The target is a protein annotated as containing an allophanate hydrolase C-terminal domain, and the sequence used may be just one domain of it. Its binding site is made largely of loops, with parts of helices and strands alongside, and mixes hydrophobic and acidic side chains.

Target sequence: MKELFVNGTLMRGLELHSNLSDAEFIGEFKTAPCYRLYSIDDIHPGMYEIASDETNGVSVAGEIYRMSDECWAKVESGEPPYLYCGPVKLDDGRTVDGILFPREKAEGIHKDISDLGDWRIYEASKA

Starting design, a 78-residue helical minibinder: MSEESRRLWKEVMDILYRNGKKRLYKWFRLAAKYLPIDELIEYLKRKIRYLKSQLPEDVYKKVKKKMKKLIKRLEKER

Computed backbone of the complex, before any changes:
Amino acid sequence: MKELFVNGTLMRGLELHSNLSDAEFIGEFKTAPCYRLYSIDDIHPGMYEIASDETNGVSVAGEIYRMSDECWAKVESGEPPYLYCGPVKLDDGRTVDGILFPREKAEGIHKDISDLGDWRIYEASKA
Amino acid sequence: MSEESRRLWKEVMDILYRNGKKRLYKWFRLAAKYLPIDELIEYLKRKIRYLKSQLPEDVYKKVKKKMKKLIKRLEKER
């Protein structure tokens, strides 16, 4: 069983949540304040951890699910380009697997939405 | 991309759209827009495996055949 932090379209009420039908919802969580959040052509978010000597990080809102290795493989194989699974620090001191996006593919290219820190809020702000 | 590769690409995209794969359609558009050709080829190879669980067998066999043709052409054109 693996736990996964998600901050985009896999969250409850969003387009891809059905891919988590076999996963257990654990709760709502936030990352430690060391991340930046981008909108990737308004299709999905992209999140990366800032360098240790930078101070412009934010906490990003998301959800944690517990799932089988089979369910995990489905989630990973179905991801859009450049999204990957990697370690994510939570504001409660834990490190869990989460969905990340390479800094060099986001910064200077896509829209920075870090001030909102929440993909759900961003999606709602466009309505 | 050559005209033939674009035609094959469009055929694959049409199959995804007509079979209700709206999200995969969007992701393939992102891949075509942002991935260098070598990364696009590898992305398509991975998605052939993924699509097996996402489509009825007859549709899957059809799209897999077209995607393999597309990949071969992209490999020659890079």
């Amino acid at each position: 069983m693996k736990e996964l932090f998600v901050n985009g379209t896999l969250m409850r009420g969003l387009e891809l949540h059905s891919n988590l039908s076999d996963a257990e919802f654990i709760g709502e969580f936030k990352t430690a304040p060391c991340y930046r959040l981008y909108s990737i052509d308004d299709i999905h978010p992209g999140m990366y951890e800032i360098a240790s000597d930078e101070t412009n990080g934010v906490s990003v809102a998301g959800e944690i699910y517990r799932m089988s290795d089979e369910c995990w493989a489905k989630v990973e194989s179905g991801e859009p380009p450049y999204l990957y699974c990697g370690p994510v620090k939570l504001d409660d001191g834990r490190t869990v697997d989460g969905i990340l996006f390479p800094r060099e593919k986001a910064e200077g290219i896509h829209k920075d939405i870090s001030d909102l820190g929440d993909w759900r809020i961003y999606e709602a702000s466009k309505a | 991309m050559s005209e033939e590769s674009r035609r094959l690409w469009k055929e694959v995209m049409d199959i995804l759209y007509r079979n209700g794969k709206k999200r995969l359609y969007k992701w393939f558009r992102l891949a075509a827009k942002y991935l260098p050709i070598d990364e696009l080829i590898e992305y398509l190879k991975r998605k052939i495996r993924y699509l097996k669980s996402q489509l009825p067998e007859d549709v899957y066999k059809k799209v897999k055949k077209k995607m393999k043709k597309l990949i071969k052409r992209l490999e020659k054109e890079r």

All structures and outcomes here are computed, with each change in binding judged by how a structure predictor rates the interface. Each mutant is made from the best design so far, the baseline, and compared with it. Edits are always to the binder.

The first mutant combines W to L at position 27 with Y to M at position 43. W27, in helix 2, rests on the target's L16, G78, E79 and P80, and Y43, in helix 3, on its P80 and P81. Predicted affinity falls sharply, and the baseline stands. No reliable binding pose emerges. Removing both rings around the prolines may cost too much packing, but the edits cannot be judged separately.

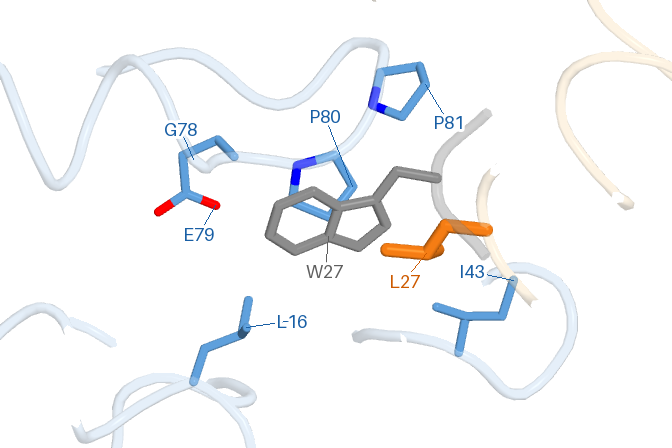
W to L at position 27 near the target's L16, P80 and P81, with the old side chain gray, the new one orange and target residues blue. Only one of the repeated predictions is pictured each time, with dashes for its possible hydrogen bonds; the text counts only contacts that most of the models share.

Next is S to A at position 53, a helix 3 serine with no consistent target contact. The prediction is essentially unchanged, and the edit is not kept. Alanine makes no steady contact either, and the loss of a hydrogen bond from the binder's R23 to the backbone of the target's I43 has little apparent effect.

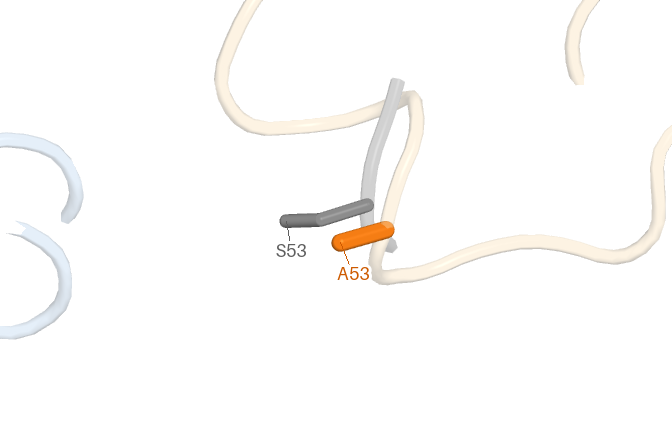
S to A at position 53, with no target residue near enough to be drawn.

In helix 2, K to Y at position 26 is paired with W to H at position 27. K26 only grazes the target's E15 and I43, while W27 spans its L16 and G78 through P80. The mutant comes out about level in the prediction, so the baseline stays. Y26 settles against the target's I43, H27 keeps only P80, and the binder's E39 loses its hydrogen bond to the target's Y82. New packing may offset what is lost.

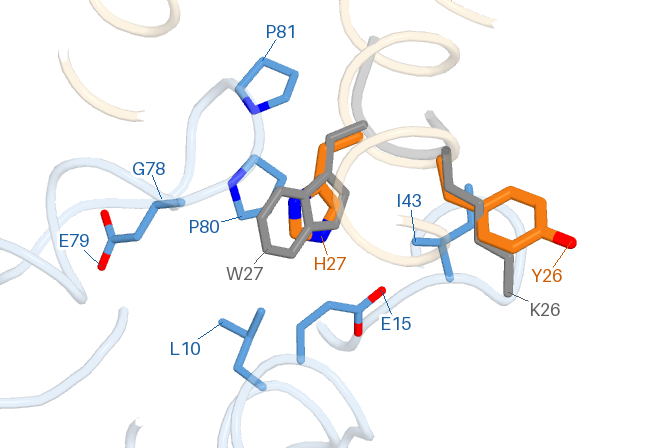
K to Y at position 26 and W to H at position 27, near the target's E15, I43 and P80.

L to F at position 35 alters the loop between helices 2 and 3, where leucine lies against the target's P81 and Y82. The modelled interaction gets weaker, and the edit is dropped. The complex has no dependable pose, so any explanation is tentative, but a rigid ring may fit this spot poorly.

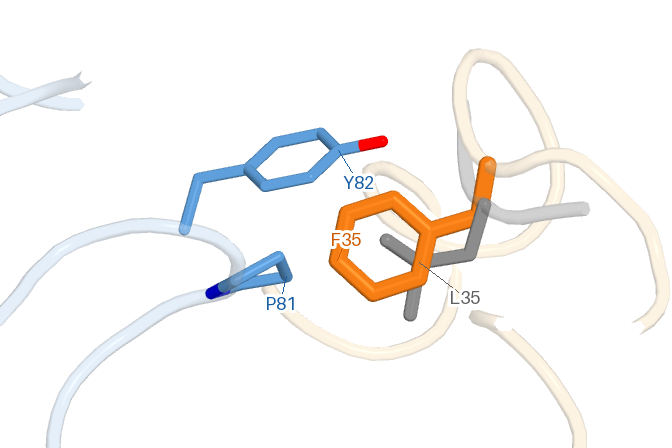
L to F at position 35, beside the target's P81 and Y82.

R to F at position 23 replaces a helix 2 arginine that packs against the target's E15 and L16, forms a salt bridge with E15 and hydrogen-bonds to the backbone of I43. Predicted affinity rises, and this becomes the baseline. F23 retains the packing and gives up both polar bonds. A flat hydrophobic ring probably covers L16 and the carbon chain of E15 well enough to outweigh an exposed salt bridge.

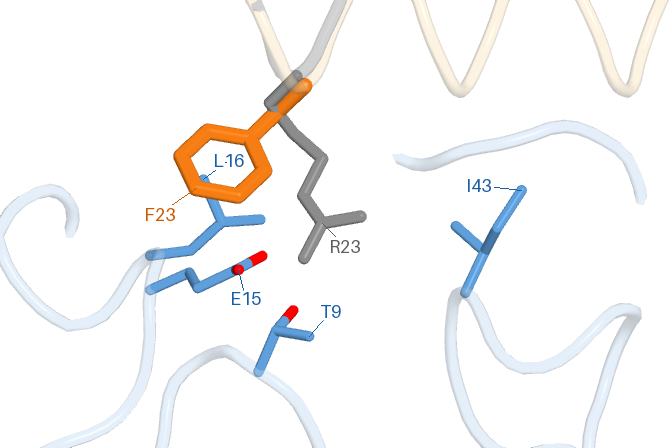
R to F at position 23, among the target's T9, E15, L16 and I43.

The next mutant makes W to L at position 27 and Q to V at position 54. In this baseline W27 touches the target's L16, I43, H44 and P80 and hydrogen-bonds to the G78 backbone, while Q54, in helix 3, has no regular partner. The result is a large predicted gain, and both edits carry forward. L27 touches only P80, and V54 just brushes the target's K74. Elsewhere, the binder's F23 extends to the target's T9 and I43 and its Y50 hydrogen-bonds to N19, though K26, L30 and Y43 each lose a contact. The smaller leucine may let the helices reseat, but it also appeared in the first mutant, so its benefit may depend on context or belong to V54.

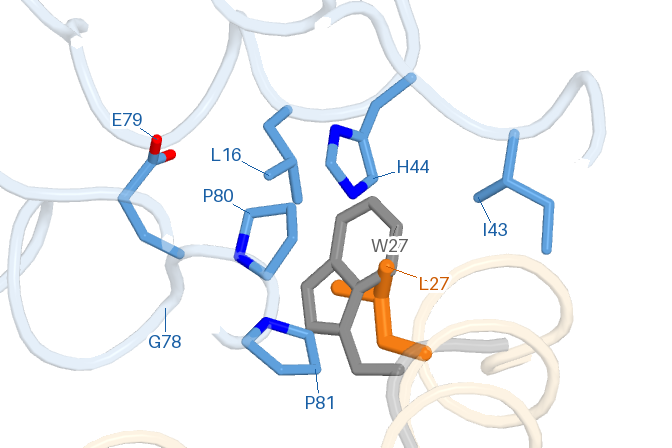
W to L at position 27, near the target's L16, I43, H44 and P80.

L to T at position 35 comes with Y to H at position 50. L35 sits on the target's P81 and Y82; Y50, in helix 3, hydrogen-bonds to its N19 and lies across N19, K74, S77 and G78. The modelled interaction gets much weaker, and neither edit is kept. T35 scarcely reaches its partners, and H50 retains only G78. Both replacements seem too short to maintain the packing, and either could be responsible.

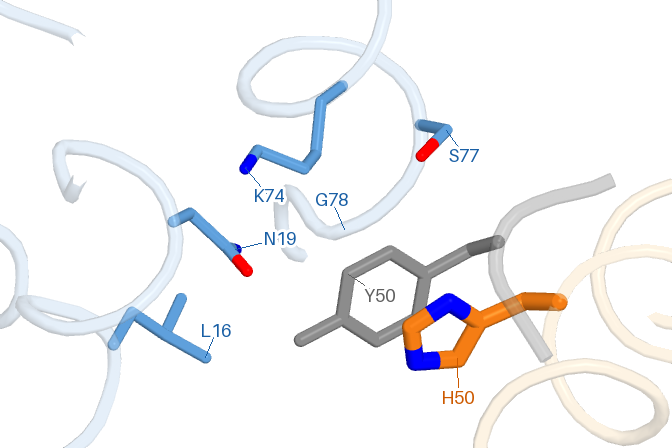
Y to H at position 50, near the target's N19, K74, S77 and G78.

Another mutant joins F to I at position 23 and Y to F at position 43. F23 covers the target's T9, E15, L16 and I43, and the binder's Y43 rests on P81. It comes out far behind in the prediction, leaving the baseline in place. F43 still meets P81, and the binder's K26 and L30 regain contacts, but I23 reaches only E15 and L16. The reduced coverage at position 23 is the likelier cause.

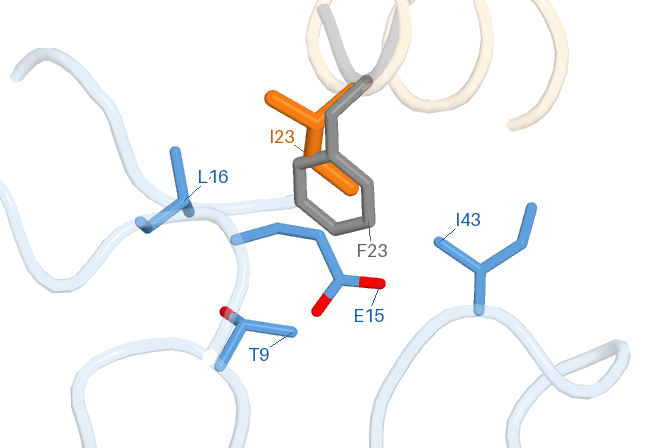
F to I at position 23, among the target's T9, E15, L16 and I43.

L to Q at position 30 and K to H at position 33 both lie in helix 2. L30 nestles against the target's I40, D41 and I43, and K33 forms a salt bridge with D41. The pair brings a predicted loss and is set aside. Q30 touches the target's I43 and P81 and hydrogen-bonds to H44, while H33 has no stable contact. The new bond apparently does not repay the loss of hydrophobic packing and a charge pair.

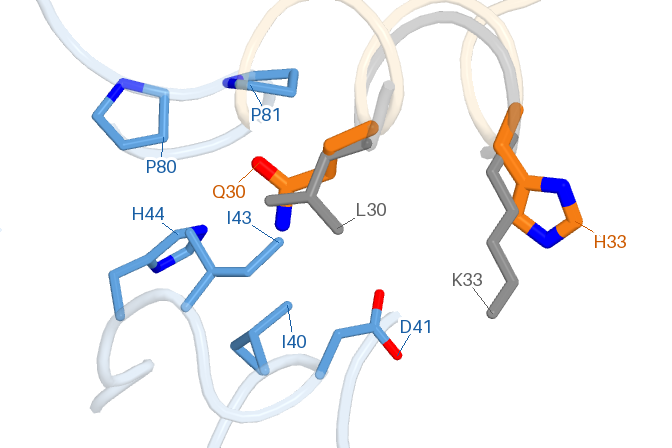
L to Q at position 30 and K to H at position 33, near the target's I40, D41, I43 and H44.

L to Q at position 35 is then combined with Y to F at position 43. Both old residues touch the target's P81, and L35 also touches Y82. This mutant comes out ahead in the prediction and becomes the baseline. Q35 and F43 keep the same partners, while the binder's K26 regains the target's I43 and L30 regains P81. Glutamine may supply leucine's reach with a tip better suited to water. The contacts do not settle the cause, since the same two returned in the weaker mutant carrying F43.

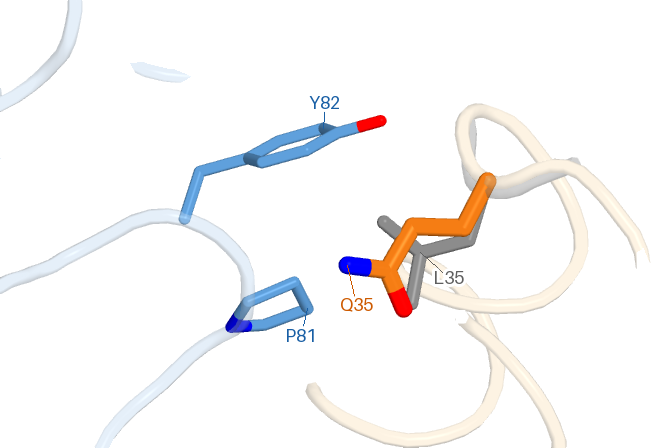
L to Q at position 35, beside the target's P81 and Y82.

The following mutant has L to Q at position 30 and S to E at position 53. L30 now contacts the target's D41, I43 and P81, and S53 its K74. Predicted affinity falls steeply, and the baseline holds. Although glutamate could in principle pair with K74, no trustworthy pose is found. Both mutants with Q30 fare poorly, which suggests a hydrophobic preference there without isolating it.

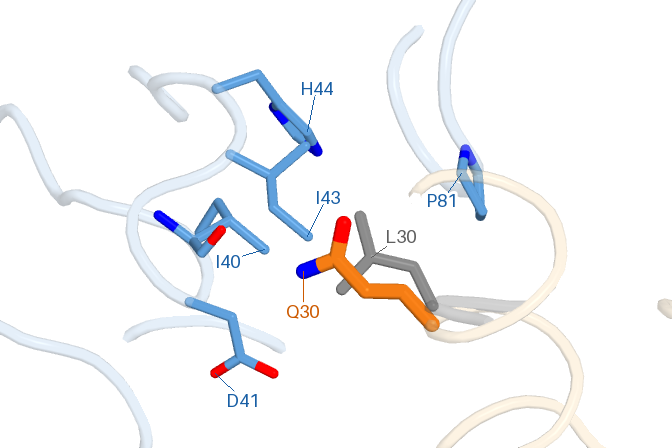
L to Q at position 30, overlaid on the baseline pose near the target's D41, I43 and P81.

L to R at position 27 is tested with S to A at position 53. L27 leans on the target's P80, and S53 on its K74. The predicted loss is large, and both edits are discarded. The binder cannot be placed with confidence. A long charged residue beside the proline is the main suspect, because A53 was neutral earlier, although position 53 then had no steady contact to lose.

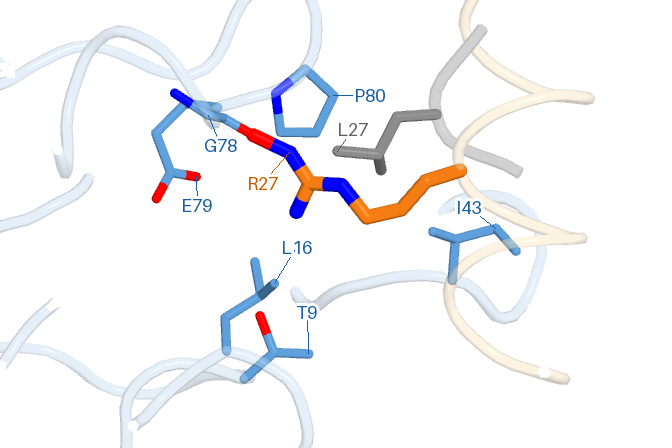
L to R at position 27, near the target's L16, I43 and P80.

F to I at position 23 now accompanies Q to D at position 35. F23 lies over the target's T9, E15, L16 and I43, and Q35 over its P81 and Y82. The modelled interaction becomes far weaker, so the baseline remains. The pose is uncertain, but isoleucine may again cover too little, and a short, charged aspartate seems a poor partner for two rings.

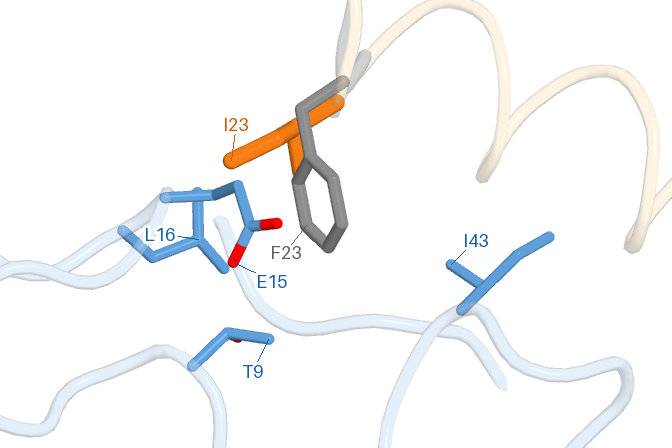
F to I at position 23, overlaid on the baseline pose near the target's T9, E15, L16 and I43.

L to V at position 27 goes with E to Y at position 39. L27 touches the target's P80, while E39, in helix 3, both packs against and hydrogen-bonds to its Y82. The mutant lands well behind in the prediction and is not adopted. With no convincing pose, the cause stays open: valine may fall short of P80, or tyrosine may crowd Y82.

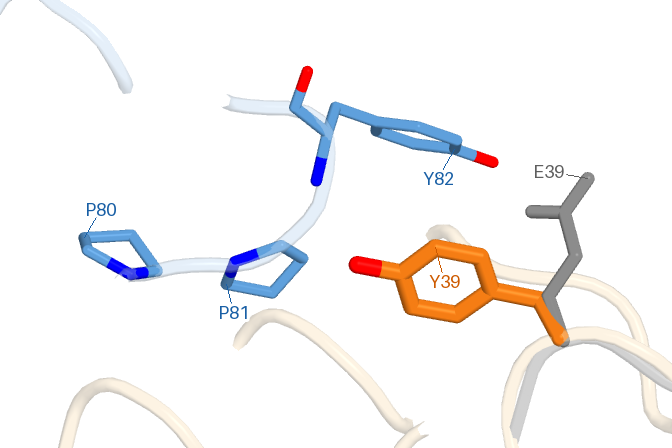
E to Y at position 39, overlaid on the baseline pose near the target's P80, P81 and Y82.

F to Q at position 23 is paired with K to L at position 47. F23 covers the patch around the target's L16, and K47, in helix 3, touches its G78 and hydrogen-bonds to the backbone of S77 and E79. Predicted affinity falls a long way, and the baseline is retained. No clear pose results. Glutamine lacks the ring's hydrophobic face and leucine cannot donate side-chain hydrogen bonds, so both edits may contribute.

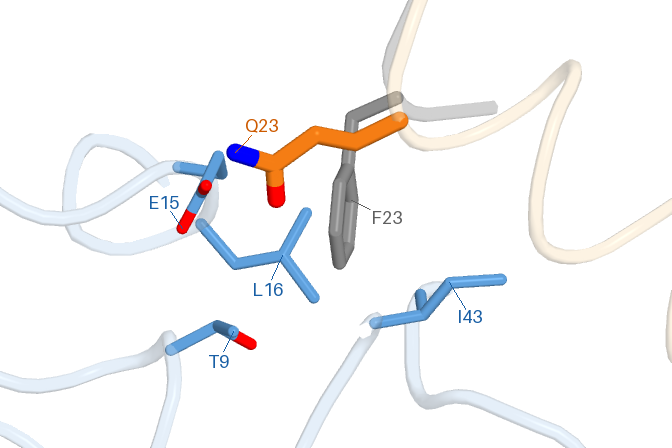
F to Q at position 23, overlaid on the baseline pose near the target's T9, E15, L16 and I43.

V to I at position 12 comes with F to R at position 23. V12, in helix 1, has no lasting target contact, whereas F23 meets the target's T9, E15, L16 and I43. A large predicted loss follows, and neither edit survives. I12 makes no steady contact. R23 recovers its salt bridge and backbone bond and adds a hydrogen bond to the target's T9, but the binder's Y50 loses N19 and K47 loses its packing on G78. Arginine may seat the binder in a way that costs helix 3 contacts, consistent with the earlier single-edit preference for phenylalanine.

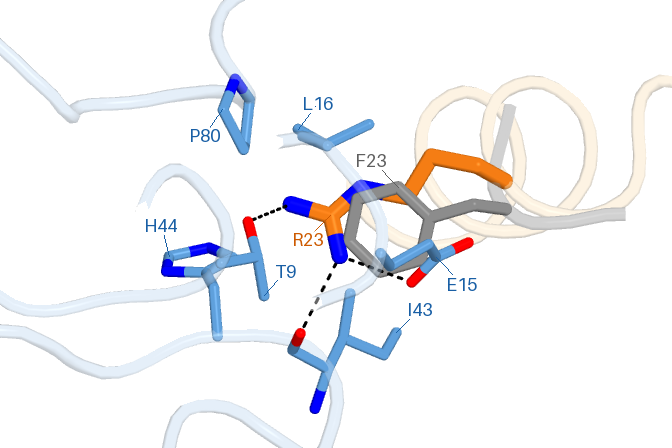
F to R at position 23, near the target's T9, E15, L16 and I43.

F to L at position 23 is combined with K to L at position 47, replacing the ring on the target's L16 patch and the lysine bonded to its S77 and E79 backbone. The modelled interaction gets much weaker, and the baseline is unchanged. The pose is again unreliable. Keeping position 23 hydrophobic is not enough here, perhaps because the ring matters, or the lysine, or both.

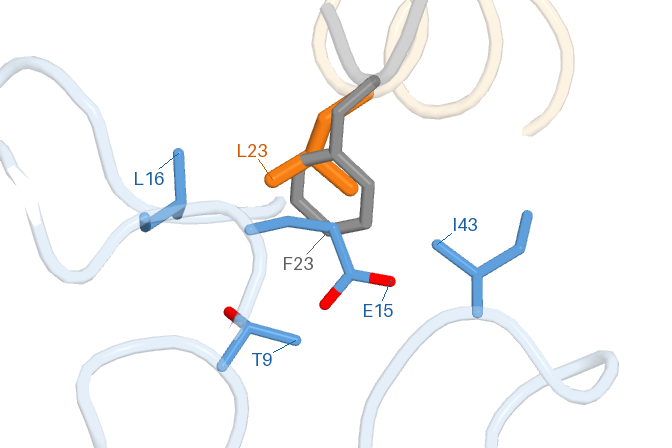
F to L at position 23, overlaid on the baseline pose near the target's T9, E15, L16 and I43.

The best design overall carries R to F at position 23, W to L at position 27, L to Q at position 35, Y to F at position 43 and Q to V at position 54. It comes out far ahead of the start in the prediction, with a confidently modelled interface.

Final design: MSEESRRLWKEVMDILYRNGKKFLYKLFRLAAKYQPIDELIEFLKRKIRYLKSVLPEDVYKKVKKKMKKLIKRLEKER

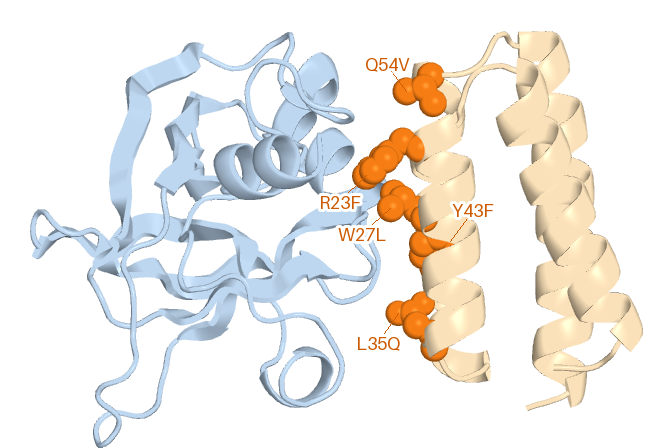
The whole final complex, with the target pale blue, the binder pale orange and side chains that differ from the start as orange spheres.

Against this target, the predictions favor an aromatic ring at binder position 23, over the target's T9, E15, L16 and I43. Phenylalanine there is the only gain traced to a single edit. They also favor leucines at positions 27 and 30 and phenylalanine at 43, against the target's P80, P81 and I43, with a medium-length, uncharged residue such as glutamine at 35 beside P81 and Y82. V54 comes along with a large predicted gain, but its role is unclear.

The favored designs keep polar anchors around this packing: the binder's K33 and Y34 on the target's D41, E39 on Y82, K47 on the S77 and E79 backbone, and Y50 on N19. Y34 is never varied, and the others are changed only in paired edits, so their individual worth is uncertain. The predictions argue against phenylalanine at 35 and, less directly, against short polar residues at 35, non-aromatic residues at 23, arginine or valine at 27, glutamine at 30, and removing those anchors.